The starting design is a 74-residue minibinder whose two helices lie across the strands of its target, a translation elongation factor EFTu-like domain-containing protein from Gammaproteobacteria.

Starting binder: QQQQQPDQQQEELRRRLAERIRFLIILFEMFYEEAQNNGLGTPEAVEEILSDFLRAFRRVLRRVRRELRRERRQ

Target: MLPEHREKILGVAEVREVFRSSKFGAAAGCMVVEGTIYRNKPIRVLRDDQVIFTGQLQSLRRYKEDVNEVRTGMECGLAVRGYDVEAGDKIEVFEIQEFARTI

Folding the sequences together gives this model.
């Protein structure tokens, strides 16, 4: 029996604005609307309810500080590694659950 | 006659703009403070960040107008 994988959605953030600094790169200003956003979990980007990118966060910040998580109802800044998000996009944070089987 | 509707329309426009600008200002402050903390707070660097902010602000205005146009078509 091969390992089985399932995805569990941990949190959702809505991209409200994007800001790009020519010196410091880009970040998205987001509102966490469901669950919790975790810095170190995989993410996908949705646009018009379609997954358009799957990857990792490059950064997750609360104003002045890098943080490891942001809970629902809170604002955050984030950057997606290797992808430019736009206002209106959603960021889903998920984890892959492995089920070991001995057959 | 525009006074009969402007409160609702102006309030919604104002609300959407304020929310979007709030996030933009938060991001600007993050970048500005990062520049100051890293010793990159020269007048030239601040001018560049401000220029980037103005571009982002214009983008916000265009997006809000586009969203309102879509809603009027429905």
């Amino acid at each position: 029996m091969l390992p089985e994988h399932r995805e569990k959605i941990l949190g959702v953030a809505e991209v409200r604005e994007v800001f790009r600094s020519s010196k410091f790169g880009a970040a998205a200003g987001c509102m966490v609307v469901e669950g919790t956003i975790y810095r170190n979990k995989p993410i996908r980007v949705l646009r018009d309810d379609q997954v358009i990118f799957t990857g990792q966060l490059q950064s997750l910040r609360r104003y002045k500080e890098d943080v490891n998580e942001v809970r629902t109802g809170m604002e955050c800044g984030l950057a997606v590694r290797g992808y430019d998000v736009e206002a209106g996009d959603k960021i889903e944070v998920f984890e892959i659950q492995e089920f070991a089987r001995t057959i | 006659q525009q006074q009969q509707q402007p409160d609702q329309q102006q309030e919604e426009l104002r609300r959407r703009l304020a929310e979007r600008i709030r996030f933009l200002i938060i991001l600007f402050e993050m970048f500005y403070e990062e520049a100051q903390n890293n010793g990159l707070g020269t007048p030239e660097a601040v001018e560049e960040i401000l220029s980037d902010f103005l571009r982002a602000f214009r983008r916000v205005l265009r997006r809000v107008r586009r969203e309102l146009r879509r809603e009027r078509r429905q």

The first helix supplies most contacts, from Phe23 against target Met31 to Phe31 against target Phe19 and Phe24. The second helix also covers those two target rings. Residues belong to the binder unless marked as the target's. Every binding verdict comes from evaluating a predicted interface, so structures and outcomes alike are computed, not measured.

## Mutant 1

Is p.Arg22Lys with p.Leu24Ala and p.Asp52Phe worth making? Arg22 forms a salt bridge with target Glu75, Leu24 has no steady partner, and Asp52 meets target Phe19.

Probably not; predicted binding falls. The mutant cannot be placed reliably, so contacts offer no explanation.

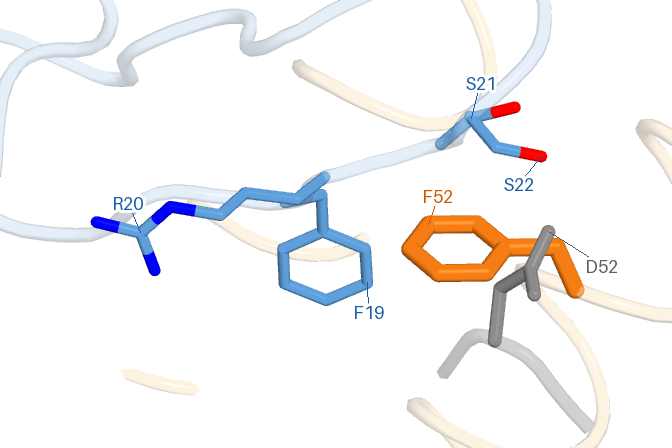
Here p.Asp52Phe appears with the old side chain gray, the new orange, and target Phe19 through Ser22 blue. Here and below, any dashes link polar atoms that lie close in one sampled model; the text follows the consensus of the predictions, so the two can differ.

## Mutant 2

Keep, cut or indifferent: p.Leu40Gln with p.Asp52Leu? Loop residue Leu40 rests on target Phe24, and Asp52 on target Phe19.

Keep; predicted binding improves greatly, making this the incumbent, our best so far. Gln40 only grazes its ring, while Leu52 stays against target Phe19. Leucine plausibly suits that aromatic surface better than a carboxylate, which is costly to strip of water, though neither mutation is tested alone.

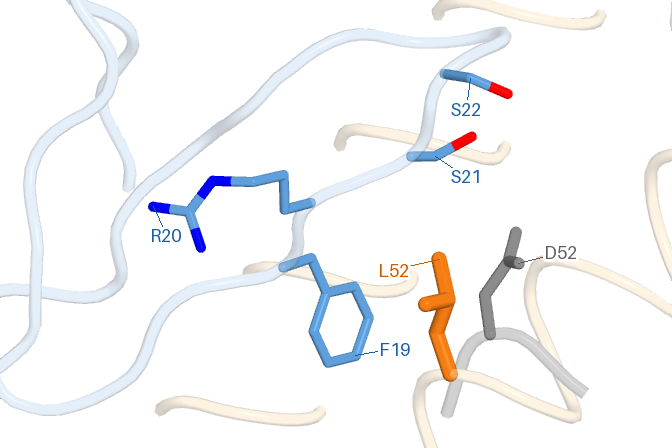
p.Asp52Leu beside target Phe19.

## Mutant 3

Where would you sort p.Glu19Gln with p.Ala45Asn: stronger, weaker or unchanged? Glu19 now lacks steady contacts, and Ala45 brushes target Lys23 and Phe24.

Unchanged, by prediction, so the incumbent stays. Asn45 hydrogen-bonds to target Lys23, but an exposed bond may merely replace one with water.

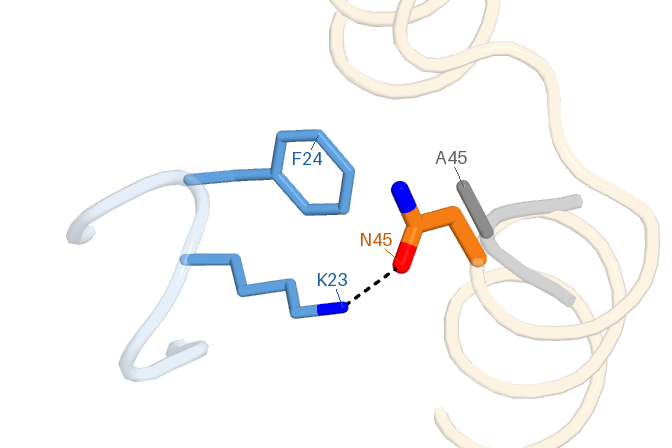
p.Ala45Asn near target Lys23 and Phe24.

## Mutant 4

Is it worth repeating p.Glu19Gln and p.Ala45Asn alongside p.Phe23Ile? Phe23 covers target Arg16, Glu17, Gly29, Cys30, Met31 and Glu75.

Probably, yes; a gain is predicted, and all three carry forward. Ile23 gives up target Cys30 and Met31, while Gln19 settles against target Met31 and Glu75. Only p.Phe23Ile distinguishes this from the previous mutant, so it earns the credit in this background, perhaps by letting the helix seat better.

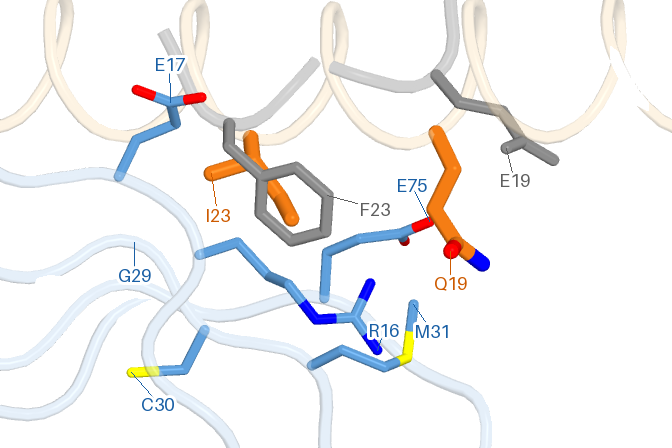
p.Phe23Ile and p.Glu19Gln by target Gly29, Met31 and Glu75.

## Mutant 5

What is your call on p.Leu27Asp, p.Glu29Gln and p.Ala35Gly? Leu27 sits on target Glu17, Phe19 and Ala27 through Gly29. Glu29 meets target Tyr63 and Lys64, and Ala35 target Phe24.

Cut; modelled binding drops sharply. No dependable placement emerges. Burying aspartate on a largely nonpolar patch is a likely cause, and glycine may loosen the helix.

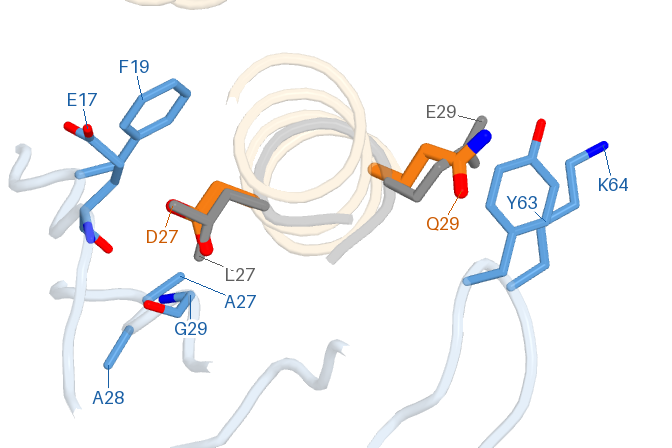
p.Leu27Asp and p.Glu29Gln with target Phe19, Ala27 and Lys64.

## Mutant 6

Stronger, weaker or unchanged with p.Leu27Tyr, p.Glu29Gln and p.Glu33Gln? Leu27 and Glu29 sit as before, and Glu33 skims target Arg61 and Lys64.

Much weaker, in the prediction, again without a reliable placement. Tyrosine may be too bulky for leucine's spot, though two negative charges near basic target residues also disappear.

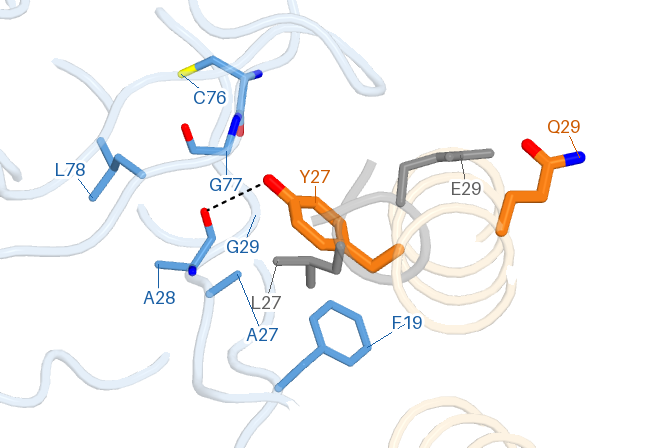
p.Leu27Tyr and p.Glu29Gln with target Phe19, Gly29 and Gly77.

## Mutant 7

Are p.Arg22Ile, p.Ala56Gly and p.Val60Ala worthwhile? Arg22 pairs with target Glu75. Ala56 and Val60 graze target Glu17, and Ala56 also target Phe19.

Probably, yes; computed binding rises, and this becomes the incumbent. Ile22 lies against target Tyr63 and Glu75, while Leu24 reaches target Phe19. Nonpolar packing may outweigh the lost salt bridge, or the trimmed second helix may settle better.

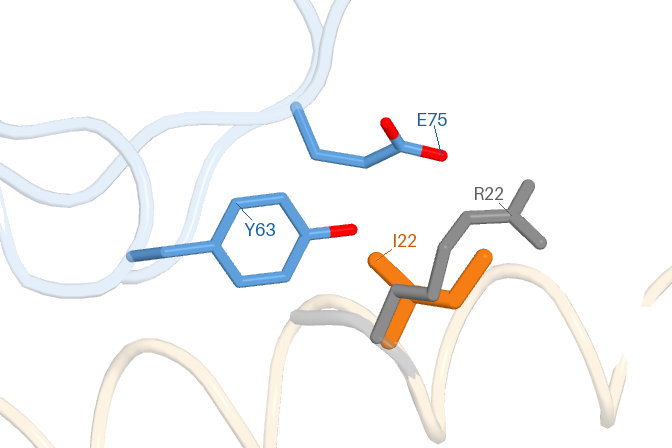
p.Arg22Ile beside target Tyr63 and Glu75.

## Mutant 8

Would you keep, cut or shrug at p.Leu24Ala, p.Asn38Arg and p.Ile49Phe? Leu24 touches target Glu17 and Phe19, Asn38 nothing steadily, and Ile49 target Phe24.

Cut; a large loss is predicted. Arg38 and Phe49 both meet target Phe24, but Ala24 scarcely reaches target Phe19, possibly leaving a gap.

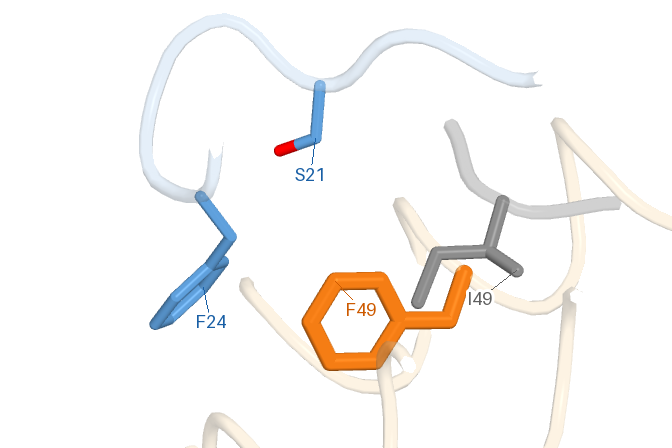
p.Ile49Phe near target Ser21 and Phe24.

## Mutant 9

Which bin takes p.Phe31His, p.Gln40Trp and p.Glu48Gln? Phe31 spans target Phe19, Arg20, Ser21, Phe24 and Ala26. Gln40 brushes target Phe24, and Glu48 hydrogen-bonds to target Ser21.

A much weaker predicted binder. His31 retains only the two phenylalanines, and Gln48 loses the hydrogen bond. Trp40 gains contact with target Lys23 and Phe24, apparently too little to compensate.

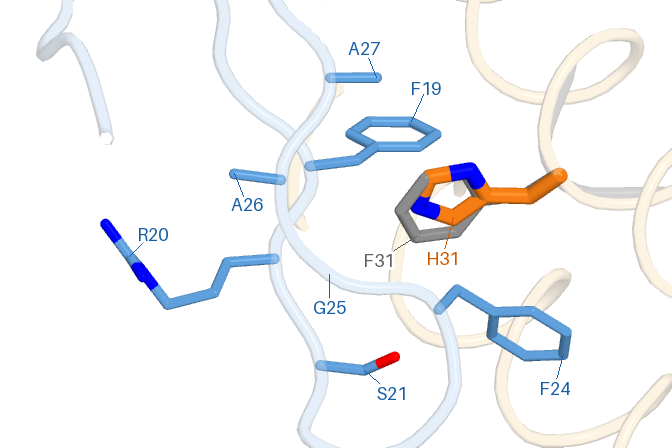
p.Phe31His among target Phe19, Ser21 and Phe24.

## Mutant 10

Would p.Glu33Asp with p.Asn38Arg pay off? Glu33 now pairs with target Arg61, while Asn38 has no steady partner.

Not for binding; little change is expected. Asp33 preserves the salt bridge, suggesting either acid serves. Arg38 hydrogen-bonds to the backbone of target Lys23 without evident benefit.

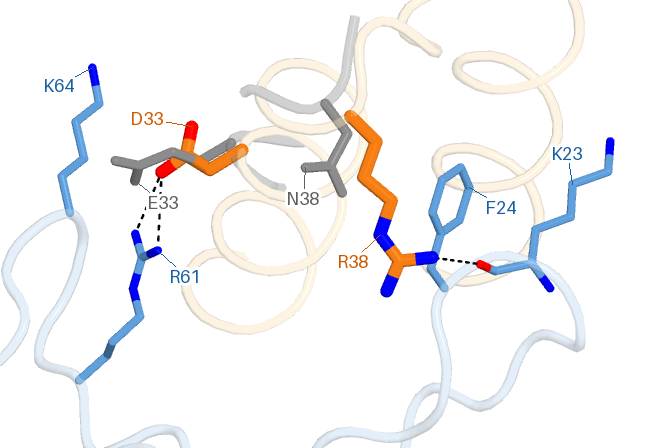
p.Glu33Asp and p.Asn38Arg with target Arg61 and Lys23.

## Mutant 11

Keep, cut or indifferent: p.Gln5Thr, p.Leu24Ala and p.Glu33Asp? Gln5 lacks target contacts, Leu24 covers target Glu17 and Phe19, and Glu33 bridges to target Arg61.

Cut; predicted binding falls steeply. Thr5 stays unengaged and Asp33, tolerated a moment ago, holds its bridge. That leaves the packing lost at position 24 as the likeliest cause.

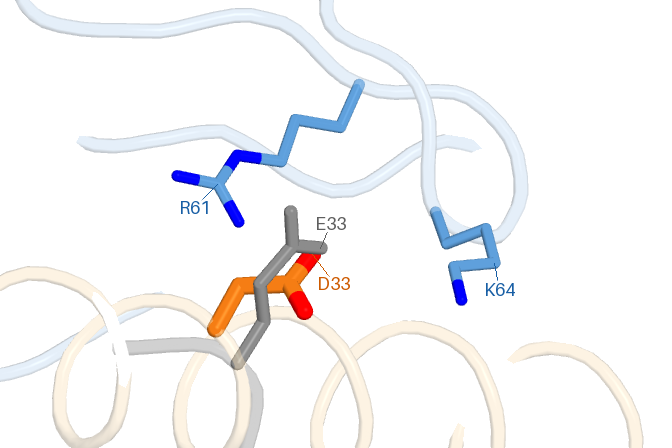
p.Glu33Asp facing target Arg61 and Lys64.

## Mutant 12

How would you sort p.Leu17Phe, p.Gln19Asn and p.Glu33Asp? Leu17 is outside the interface, Gln19 touches target Met31, and Glu33 target Arg61.

No appreciable change is predicted. Asn19 adds a hydrogen bond to target Glu75, and Asp33 pairs with target Arg61 and Lys64. Competition from water may cancel these polar gains.

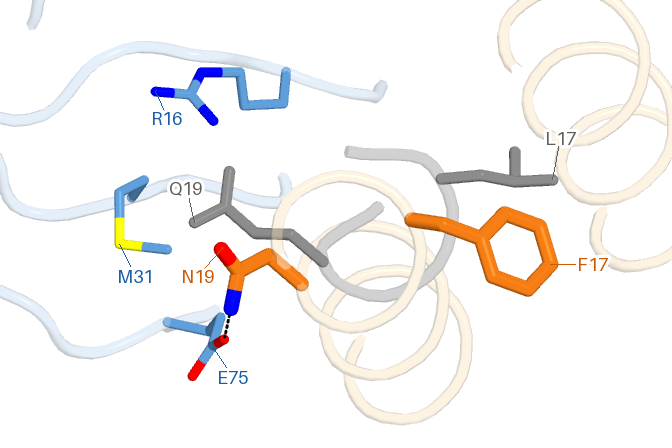
p.Gln19Asn and p.Leu17Phe with target Met31 and Glu75.

## Mutant 13

Is p.Arg20Lys with p.Met30Gln worth it? Arg20 presses against the like-charged target Arg16, and Met30 reaches target Ala27, Arg61 and Gly77.

Probably not; expected binding declines greatly. Lys20 loses steady contact, and Gln30 keeps only target Arg61. A polar amide probably substitutes poorly for methionine, although either mutation could contribute.

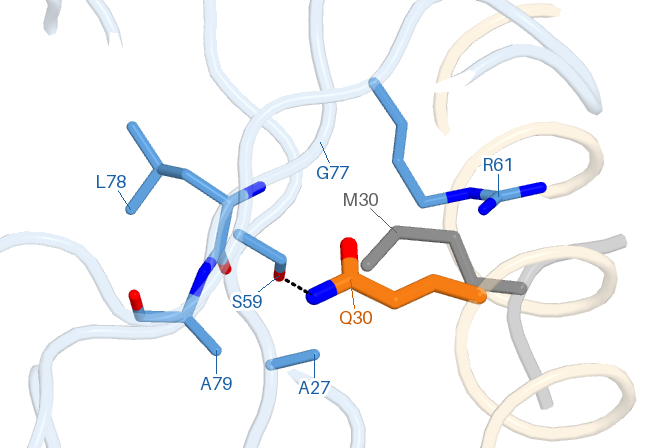
p.Met30Gln near target Ala27, Arg61 and Gly77.

## Mutant 14

Your call on p.Glu29Asp with p.Glu48Ile? Glu29 leans on target Lys64, and Glu48 hydrogen-bonds to target Ser21.

Indifferent; modelled binding is about flat. Asp29 keeps its partner, while Ile48 only skims target Ser21 and Phe24, so that hydrogen bond looks dispensable.

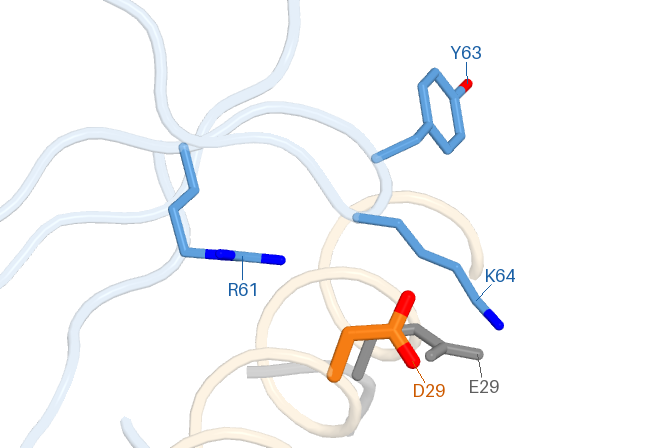
p.Glu29Asp by target Tyr63 and Lys64.

## Mutant 15

Do p.Met30Leu and p.Phe31Trp strengthen binding, weaken it or neither? Met30 contacts target Ala27, Arg61 and Gly77, and Phe31 the patch around target Phe19 and Phe24.

They weaken it greatly, by prediction. Leu30 keeps only target Arg61, and Trp31 loses target Ala26. Both remain hydrophobic, which suggests that shape matters too.

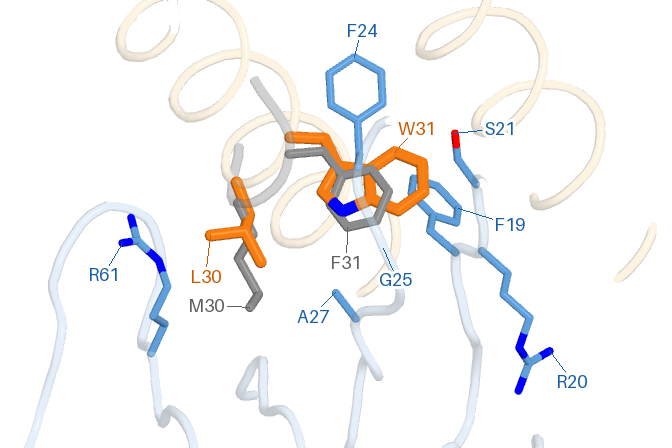
p.Phe31Trp and p.Met30Leu with target Phe19, Phe24 and Arg61.

## Mutant 16

Are p.Arg20Leu, p.Leu52Val and p.Arg59Pro worth trying? Arg20 adjoins target Arg16, Leu52 covers target Phe19, and Arg59 pairs with target Glu17.

Probably not; a decline is predicted. Leu20 meets target Glu17 and Val52 retains target Phe19, but Pro59 forfeits the salt bridge and may distort the second helix.

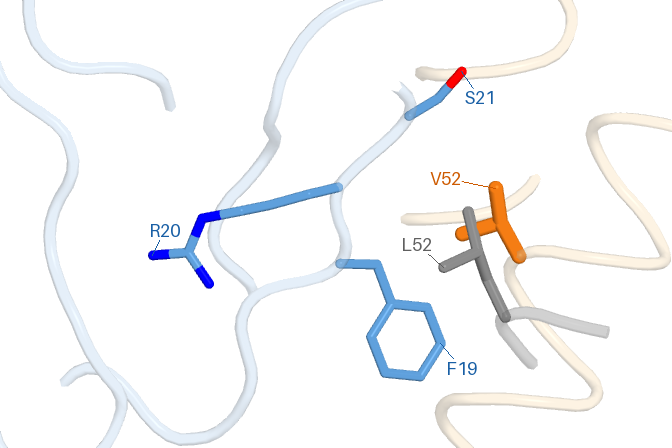
p.Leu52Val beside target Phe19, Arg20 and Ser21.

## Mutant 17

Keep, cut or shrug at p.Gln19Asp, p.Ile22His and p.Glu48Leu? Gln19 meets target Met31, Ile22 target Tyr63 and Glu75, and Glu48 target Ser21.

Cut; computed binding worsens. Leu48 finds target Phe24, but His22 hardly reaches its partners and Asp19 approaches target Glu75. Lost packing and charge repulsion are both plausible causes.

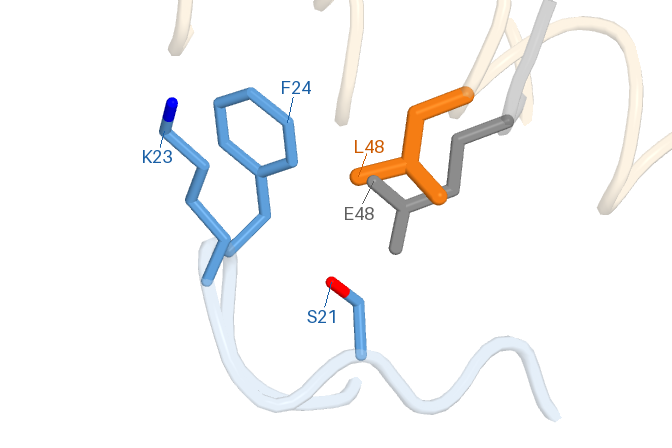
p.Glu48Leu near target Ser21 and Phe24.

## Mutant 18

Into which bin go p.Leu24Lys and p.Glu29Asp? Leu24 rests on target Glu17 and Phe19, and Glu29 on target Lys64.

Far weaker, as modelled. Lys24 pairs with target Glu17 and Asp29 with target Arg61, yet position 24 leaves target Phe19. Since Asp29 is tolerated in mutant 14, replacing nonpolar packing with a charge is the likelier problem.

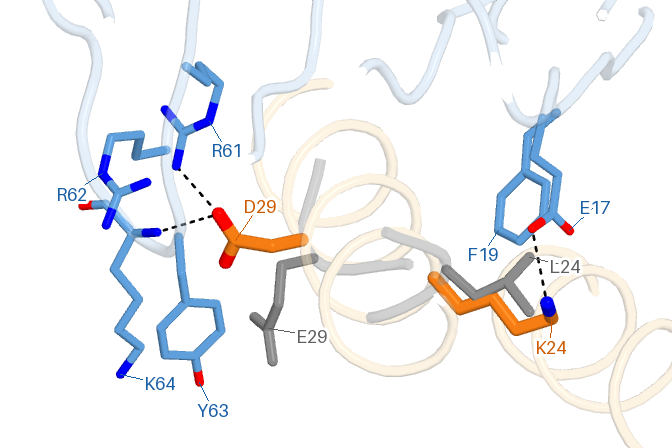
p.Glu29Asp and p.Leu24Lys with target Glu17, Phe19 and Arg61.

## Mutant 19

Would p.Ile22Ala, p.Ile26Arg and p.Glu33Asp be worthwhile? Both isoleucines touch target Tyr63 and Glu75, Ile26 also target Cys76, and Glu33 pairs with target Arg61.

Probably not; binding is predicted to fall. Arg26 bridges to target Glu75 and Asp33 switches to target Lys64, but Ala22 loses target Tyr63. Charge pairing seemingly cannot replace the isoleucines' packing.

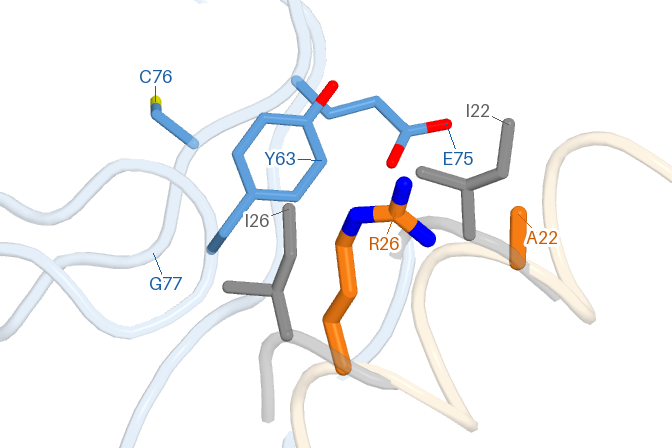
p.Ile26Arg and p.Ile22Ala by target Tyr63 and Glu75.

## What the predictions favor

The best design is mutant 7, predicted to bind far better than the start. It carries p.Glu19Gln, p.Arg22Ile, p.Phe23Ile, p.Leu40Gln, p.Ala45Asn, p.Asp52Leu, p.Ala56Gly and p.Val60Ala.

Final binder: QQQQQPDQQQEELRRRLAQRIIILIILFEMFYEEAQNNGQGTPENVEEILSLFLRGFRRALRRVRRELRRERRQ

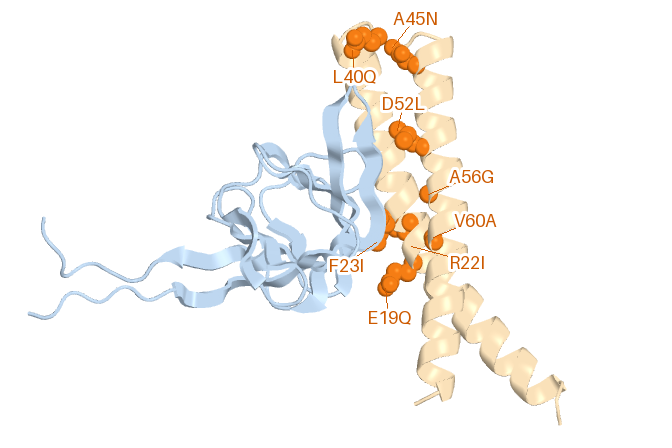
The final complex shows the target pale blue, the binder pale orange and changed side chains as orange spheres.

The predictions favor a closely fitted nonpolar face. Ile22 and Ile26 meet target Tyr63, Ile23 and Leu27 cover target Gly29, and flexible Met30 reaches target Ala27 and Gly77. Leu24, Leu27, Phe31 and Leu52 surround target Phe19. Polar positions look more forgiving: either acid serves at 29 and 33, and 48 can spare its hydrogen bond.

Because mutations arrive in groups, most individual preferences remain inferences. Still, the predictions argue against shrinking or charging Leu24, putting charge or bulk at 27, reshaping Met30 and Phe31, or trading nonpolar packing for salt bridges.